The target is a bacterial transposase of the IS200/IS605 family.

Target sequence: MEYTSKNHSKFLLMAHLIFVCKYRKPLLVALGNDVKSLISSIAKKYSFKIIEMEVDKDHIHLLLSYEPKMSILEVVRLLKQITTYHLWKERTFWSDGYFACSVGNASKEIIQAYIQNQG

Starting binder sequence: DDDELDELEKRLFDLYEEMAKKYGEKNGQGIGIFFEPKDNKVQIYVPDSLSKASRKDIEDRFAEILKDIDNGTVKIIPVKSSSQ

Predicted structure:
């Protein structure tokens, strides 16, 4: 009979993330479904949960949850590295910069402002 | 060096998390961050209901981290909030 380690309550953090295709190329017109499938697979393998995914022609918006022992930077790096490897193989797919936003009532307006500000 | 960039990102995002808790929790609203590593550029998106004093506090705290970084910049971008 076993007893497992005590004391761990699972806390999940939530964040909005936006990745933009390098040079704002409209790569997700053709590859959007492939990107969504790949991100879902990554989330299952690394034990974080994609709550929402929306693609436009040149960017993807994610709402996700993850455990606090991962930083948001680790999630971002994991998602960008693996998707780039499988979609583009050895070329950059996403812009180097990225956007994150905490969850709140005005998050939609802030996300829209970021998207408009990047052109 | 990549290790220096990693340390910068950690400091920026640790501060972002602190500011989002302090000012986002207070206003019940999200706060956004954009970081462009190539230019060491930081943009902090805040609701326009956040006071100018609070915006200045955020700006000063990020500027302190970026002061030692060549070409490091921070800009506070107020965003119209349709509620609250």
């Amino acid at each position: 009979m076993e007893y497992t380690s005590k004391n761990h309550s699972k806390f999940l953090l939530m964040a909005h993330l936006i990745f933009v295709c390098k040079y704002r190329k409209p790569l997700l017109v053709a590859l959007g479904n492939d990107v969504k499938s790949l991100i879902s697979s990554i989330a299952k393998k690394y034990s974080f949960k994609i709550i929402e995914m929306e693609v436009d022609k040149d960017h993807i918006h994610l709402l996700l949850s993850y455990e606090p022992k991962m930083s948001i930077l680790e999630v971002v790096r994991l998602l960008k590295q693996i998707t780039t490897y499988h979609l583009w193989k050895e070329r950059t797919f996403w812009s180097d910069g990225y956007f994150a936003c905490s969850v709140g009532n005005a998050s939609k307006e802030i996300i829209q402002a970021y998207i408009q500000n990047q052109g | 060096d990549d290790d220096e960039l990693d340390e910068l990102e950690k400091r920026l995002f640790d501060l972002y998390e602190e500011m989002a808790k302090k000012y986002g929790e207070k206003n019940g609203q999200g706060i956004g961050i954009f970081f462009e590593p190539k230019d060491n550029k930081v943009q902090i998106y805040v609701p326009d209901s956040l006071s100018k004093a609070s915006r200045k506090d955020i700006e000063d705290r990020f500027a302190e981290i970026l002061k030692d970084i060549d070409n490091g910049t921070v800009k506070i971008i107020p965003v119209k909030s349709s509620s609250q």

All structures and binding outcomes described here are computational predictions, not measurements.

## Step 1: Tyr45

With leucine in place of the binder's Tyr45, predicted affinity falls sharply. The tyrosine, on the binder's second strand, lies against the target's Phe99, Ile110, Ala113 and Tyr114 and hydrogen-bonds to Asn117. With leucine, the binder can no longer be placed reliably on the target. A smaller side chain with no hydroxyl probably cannot both cover this hydrophobic patch and reach its polar rim. Tyr45 stays.

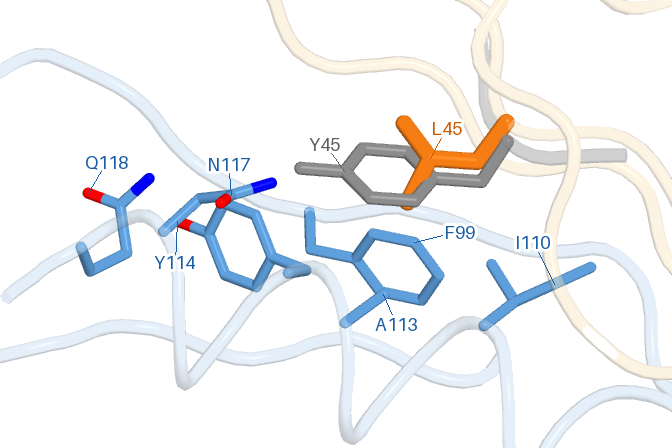
Leucine in place of Tyr45, with the old side chain gray, the new one orange and the target's residues blue, including Phe99, Ile110, Tyr114 and Asn117. Here and below, any dashes link polar atoms that lie close in one sampled model; the discussion ignores those that don't recur across predictions.

## Step 2: Glu36

Tyrosine in place of the binder's Glu36 reduces predicted binding. The glutamate, on the first strand, hydrogen-bonds to the backbone of the target's Gly97 but also lies near the like-charged Asp96. Tyrosine removes that charge, yet the resulting complex is too uncertain for its contacts to be read. The ring may be a poor fit beside this target loop. The starting design remains the best so far.

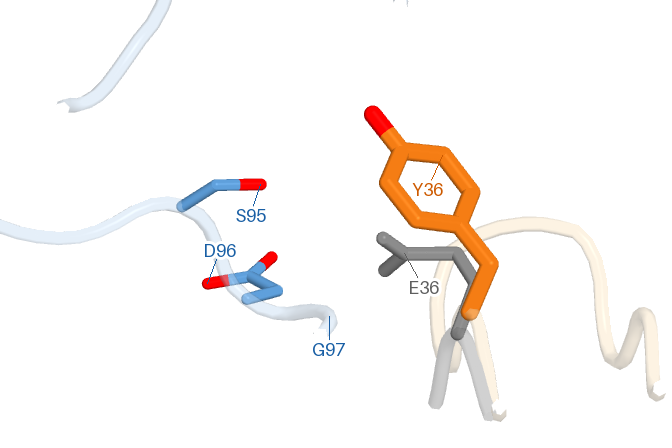
Tyrosine in place of Glu36, beside the target's Ser95, Asp96 and Gly97.

## Step 3: Lys38

Predicted binding is improved by serine in place of the binder's Lys38. This loop lysine forms a salt bridge with the target's Asp96 while sitting close to the target's positive Lys22. Serine hydrogen-bonds to Asp96 through both backbone and side chain, and probably helps by holding the aspartate without repelling Lys22. Elsewhere, the binder's Phe13 gains contact with the target's Ile72, and Glu36 now rests against Gly97 instead of hydrogen-bonding to it. Ser38 is carried forward.

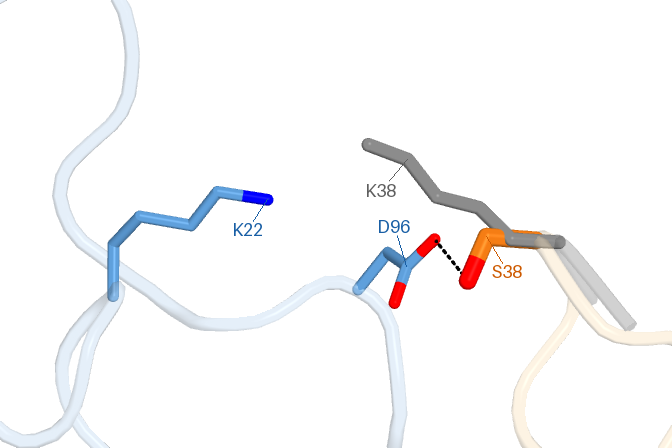
Serine in place of Lys38, with the target's Lys22 and Asp96.

## Step 4: Phe35

Valine in place of the binder's Phe35 leaves predicted binding essentially unchanged. The phenylalanine, on the first strand, makes a backbone hydrogen bond with the target's Tyr98 and also leans against that residue. Valine gives up the packing but keeps the backbone bond, which appears to be the more important contact in this design. With no gain, Phe35 stays.

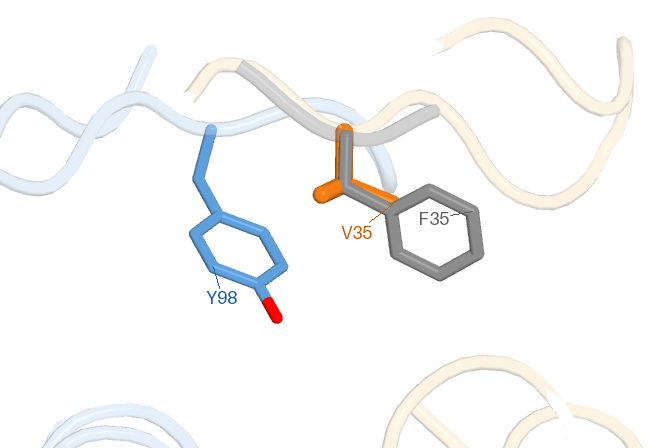
Valine in place of Phe35, next to the target's Tyr98.

## Step 5: Glu9

Predicted affinity falls with glutamine in place of the binder's Glu9. From the first helix, the glutamate touches the target's Leu73, forms a salt bridge with Arg77 and hydrogen-bonds to Tyr98. Glutamine, similar in size but neutral, keeps only the Leu73 contact, which suggests that the charge matters. Farther off, the binder's Phe34 gains contact with Phe99, while Glu36 leaves Gly97 and Ser38 loses its backbone bond to Asp96. The substitution is dropped.

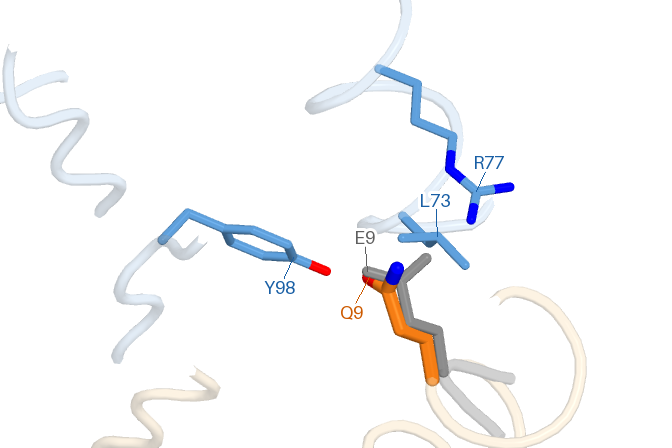
Glutamine in place of Glu9, with the target's Leu73, Arg77 and Tyr98.

## Step 6: Glu17 and Asn27

The binder receives phenylalanine in place of Glu17 and glutamate in place of Asn27, and predicted binding is reduced. Both original residues belong to the first helix and only graze the target, Glu17 at Ile72 and Asn27 at Asn105. The new ring rests against the target's Ser102, while Glu27 finds no lasting partner. These contacts do not explain the decline, and the two effects cannot be separated. Neither substitution is kept.

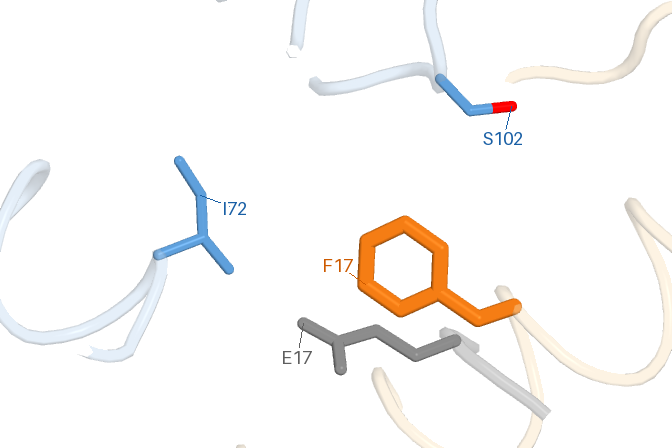
Phenylalanine in place of Glu17, with the target's Ile72 and Ser102.

## Step 7: Ile33

Leucine in place of the binder's Ile33 brings a large fall in predicted affinity. The isoleucine, on the first strand, pairs its backbone with the target's Ala100 and also sits snugly against it. The leucine variant yields no trustworthy bound arrangement. The two residues are the same size, so shape is the likely cause: isoleucine branches next to the backbone, which favors a strand and may suit this space better. Ile33 is retained.

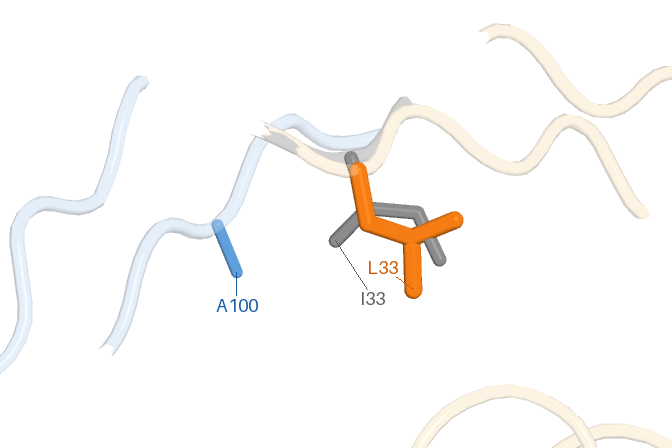
Leucine in place of Ile33, against the target's Ala100.

## Step 8: Glu9 and Ser81

Glutamine in place of the binder's Glu9, now with alanine in place of Ser81, reduces predicted binding. Gln9 again keeps the target's Leu73 but loses Arg77 and Tyr98, with the same shifts at the binder's Phe34, Glu36 and Ser38 as in step 5. Ser81, near the binder's tail, brushes the target's Ala106, and alanine brushes Ala106 and Glu109. The glutamine alone was enough for a decline, and the alanine does not rescue it. Both are discarded.

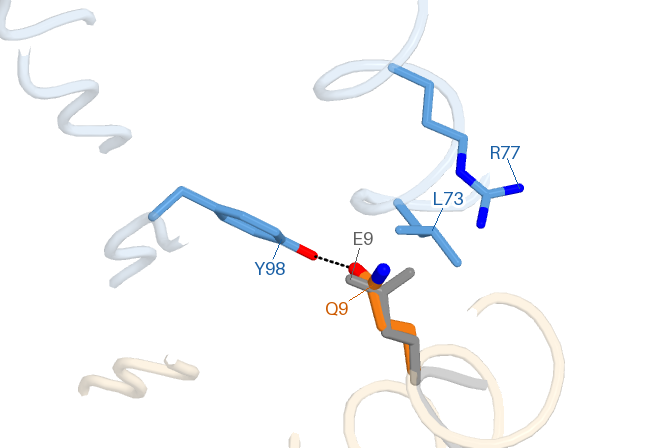
Glutamine in place of Glu9, near the target's Leu73, Arg77 and Tyr98.

## Step 9: Phe34

With threonine in place of the binder's Phe34, predicted affinity falls. From the first strand, the ring spans the target's Gly97, Tyr98 and Tyr114, whereas threonine reaches only Tyr114. The binder's Phe35 also loses its backbone bond with Tyr98, Ser38 loses its backbone bond to Asp96, and Glu36 moves away from that aspartate. The large ring seems to hold this end of the strand against the target, and it stays.

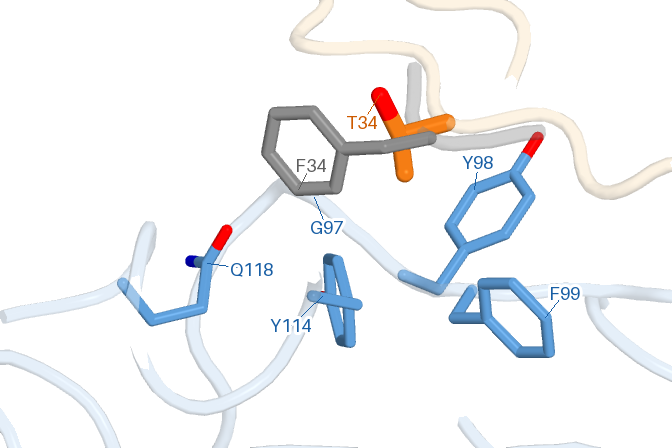
Threonine in place of Phe34, among the target's Gly97, Tyr98, Phe99, Tyr114 and Gln118.

## Step 10: Gly32

Predicted binding is greatly reduced by histidine in place of the binder's Gly32. This first-strand glycine lies in light contact with the target's Phe99, Ala100, Cys101 and Ile110. With histidine, no dependable complex emerges. There is probably no room for a ring where the two chains approach so closely, so faint contacts need not mean free space. Gly32 remains.

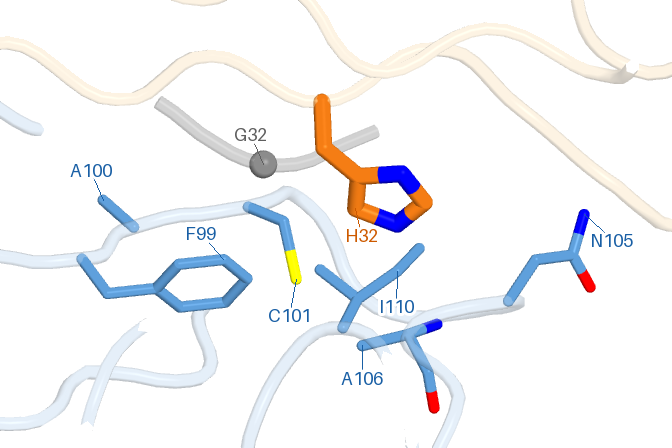
Histidine in place of Gly32, with the target's Phe99, Ala100, Cys101 and Ile110.

## Step 11: Tyr16 and Asp39

Phenylalanine in place of the binder's Tyr16, together with asparagine in place of Asp39, improves predicted binding. Tyr16, on the first helix, hydrogen-bonds to the backbone of the target's Ser102. Phenylalanine gives up that bond and lightly touches Ala100, Cys101 and Ser102, a partly nonpolar surface that may suit a plain ring. Loop residue 39 has no persistent target contact in either form, though it sheds a negative charge. Neither substitution can be credited alone, and both enter the best design so far.

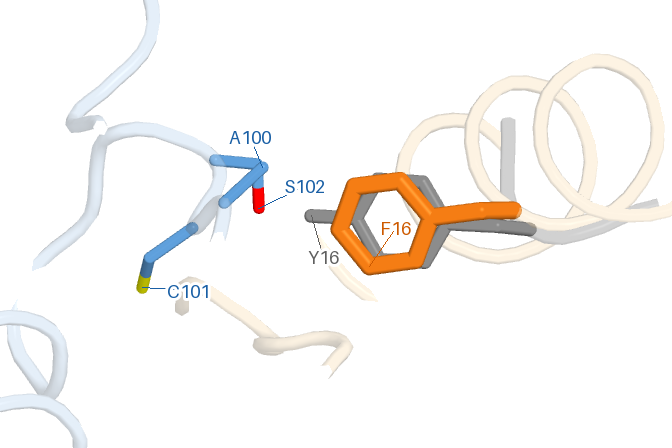
Phenylalanine in place of Tyr16, beside the target's Ala100, Cys101 and Ser102.

## Step 12: Phe13

Predicted affinity falls steeply with tryptophan in place of the binder's Phe13. The phenylalanine, on the first helix, nestles against the target's Ile72 and Tyr98. Tryptophan keeps Ile72 but trades Tyr98 for Ala100, while the binder's Phe34 gains contact with Phe99. The larger ring apparently cannot sit the same way against Tyr98, and the new contacts do not compensate. Phe13 stays.

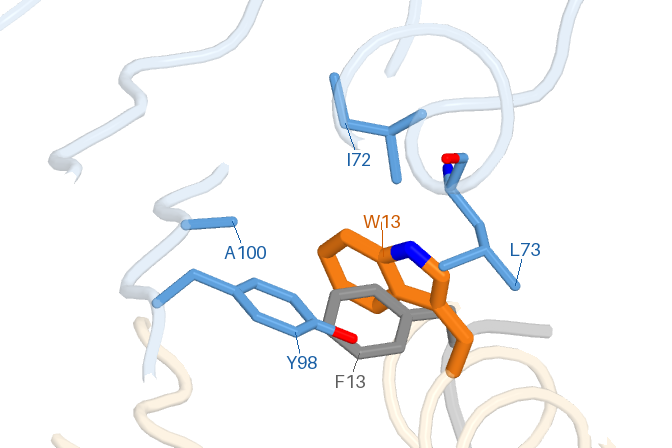
Tryptophan in place of Phe13, with the target's Ile72, Leu73, Tyr98 and Ala100.

## Step 13: Glu9

Aspartate in place of the binder's Glu9 reduces predicted binding. It keeps the contact with the target's Leu73 and the hydrogen bond to Tyr98, and adds a bond to the Leu73 backbone, but the Arg77 salt bridge disappears. The binder also shifts: Lys10 meets Ser71, Phe13 leaves Tyr98, Glu36 moves from Gly97 to Asp96, and Pro37 leaves Asp96. Taken with the glutamine result, this suggests that pairing with Arg77 takes both charge and length. Glu9 is retained.

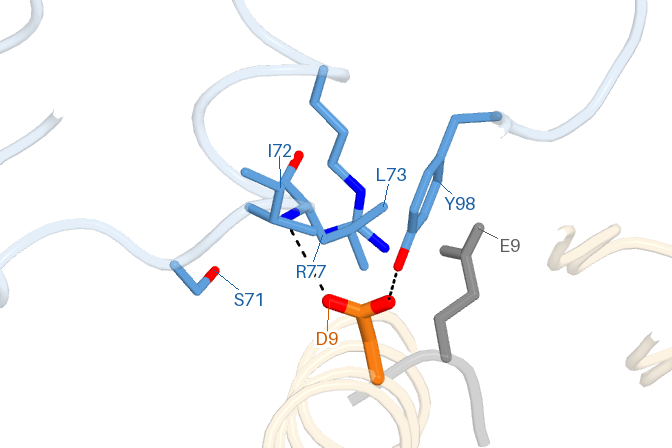
Aspartate in place of Glu9, with the target's Ser71, Leu73, Arg77 and Tyr98.

## Step 14: Gly72

With alanine in place of the binder's Gly72, predicted affinity rises. Neither residue makes lasting contact with the target from this loop. The only new interaction is elsewhere, a further hydrogen bond from the backbone of the binder's Gly28 to the target's Asn105. Alanine may stiffen the binder, but local contacts offer no explanation. Ala72 joins the best design so far.

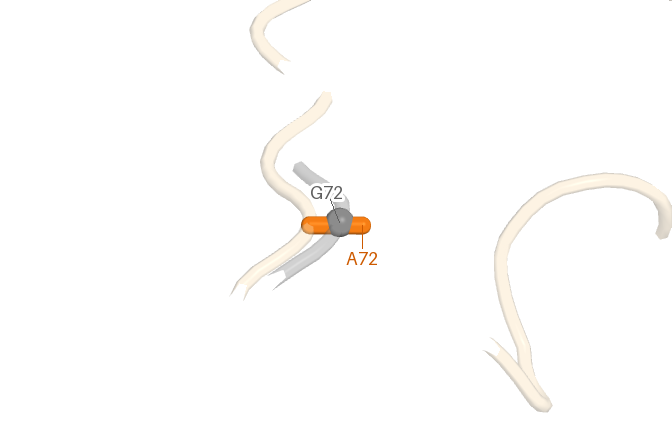
Alanine in place of Gly72, with no target residue near enough to be drawn.

## Step 15: Glu36

Predicted binding is reduced by leucine in place of the binder's Glu36. The glutamate rests against the target's Gly97, near the like-charged Asp96, whereas leucine lies against Asp96 and loses Gly97. As with tyrosine, removing the apparent repulsion does not help. This polar target loop may be a poor home for a largely hydrophobic side chain. Glu36 stays.

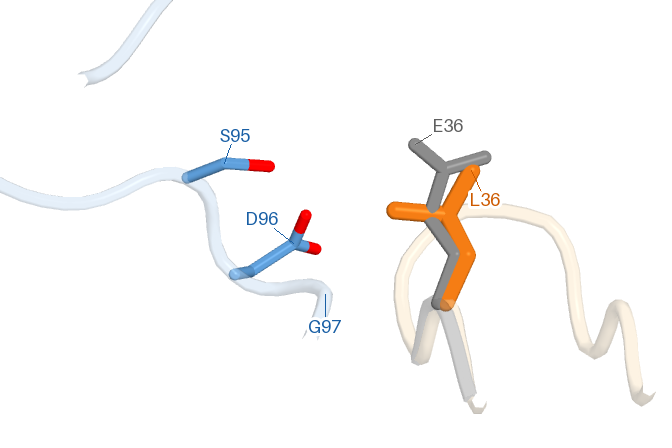
Leucine in place of Glu36, near the target's Ser95, Asp96 and Gly97.

## Step 16: Gly28

Tryptophan in place of the binder's Gly28 causes a large drop in predicted affinity. This loop glycine uses its backbone to hydrogen-bond with the target's Asn105. Tryptophan keeps the backbone-to-backbone link but loses the additional bond. Along the binder's first helix, Asp6 gains packing against Arg77, while Glu9 loses packing against Tyr98 and Phe16 against Cys101. The bulky residue may distort the loop and nudge the helix. Gly28 is retained.

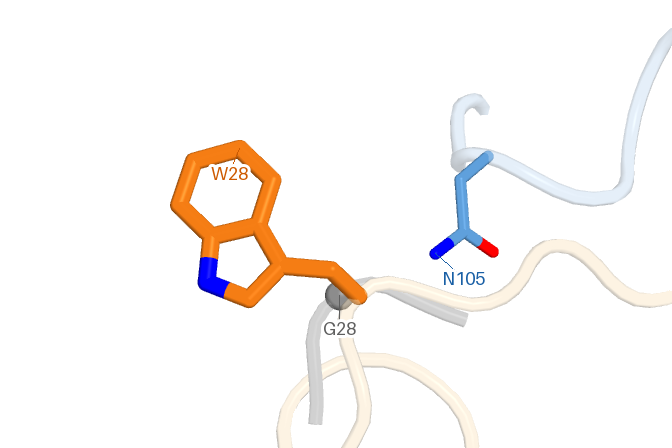
Tryptophan in place of Gly28, next to the target's Asn105.

## Step 17: Gln29

Predicted binding is about the same with asparagine in place of the binder's Gln29. From this loop position, both residues only skim the target's Ser102, Gly104 and Asn105. Shortening the amide side chain probably matters little because no close contact depends on it. The best design so far keeps Gln29.

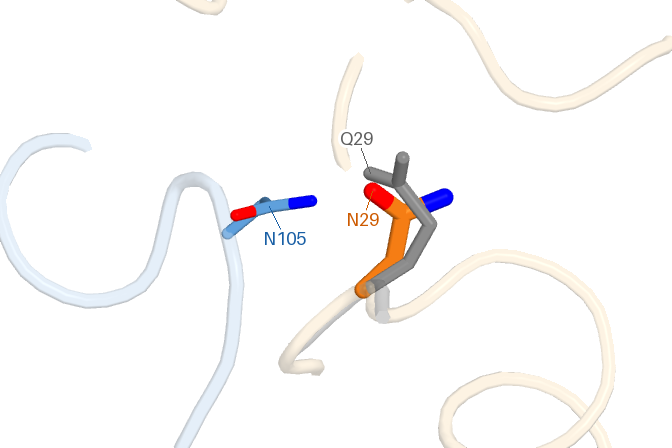
Asparagine in place of Gln29, near the target's Asn105.

## Step 18: Phe35

Valine in place of the binder's Phe35, now in a design that also carries Phe16, Asn39 and Ala72, reduces predicted binding. Both residues make the same backbone hydrogen bond with the target's Tyr98, so the contacts do not account for the decline. The substitution was neutral in step 4, which suggests that its effect depends on the rest of the binder. Phe35 stays.

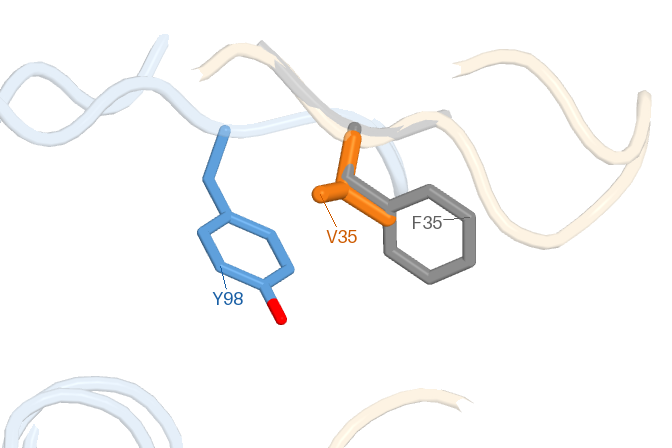
Valine in place of Phe35, beside the target's Tyr98.

## The final design

The best design overall has serine in place of Lys38, phenylalanine in place of Tyr16, asparagine in place of Asp39 and alanine in place of Gly72. Its predicted binding is greatly improved over the start, and its interface is modelled with confidence.

Final binder sequence: DDDELDELEKRLFDLFEEMAKKYGEKNGQGIGIFFEPSNNKVQIYVPDSLSKASRKDIEDRFAEILKDIDNATVKIIPVKSSSQ

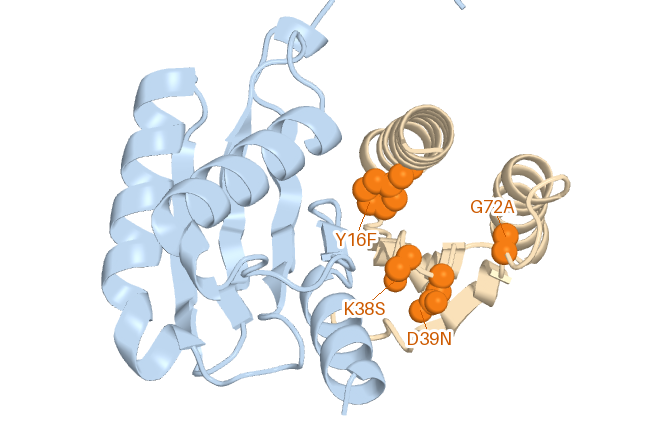
The whole final complex, with the target pale blue, the binder pale orange and the side chains that differ from the start as orange spheres.

## What this target wants

The predictions favor a binder that pairs its backbone along the target's Tyr98 to Asn105, through binder residues 28, 30, 31, 33 and 35. This stretch does best with glycine at 28 and 32, isoleucine at 33, and phenylalanine at 34 and 35. Beside it, the binder's Tyr45 covers the target's Phe99, Ile110, Ala113 and Tyr114 and bonds to Asn117, while Val79 adds contact with Glu109, Ile110 and Ala113.

On the binder's first helix, the predictions favor a full-length acid at 9, which joins Asp6 in pairing with the target's Arg77, and phenylalanine at 13 against Ile72 and Tyr98. Phe16 ends up against the target's Ala100 and Cys101, though it was only tested alongside Asn39. The binder's Glu17 ends up hydrogen-bonded to Tyr66 and the backbone of Ile72. Near the target's Asp96 and Lys22, a small neutral hydrogen-bonding residue is preferred at binder position 38, with glutamate kept at 36. Away from the interface, alanine is favored over glycine at binder position 72.

The largest predicted losses, and the changes most worth avoiding, come from bulky rings at the binder's Gly28 or Gly32, a larger ring at Phe13, and leucine at Ile33 or Tyr45.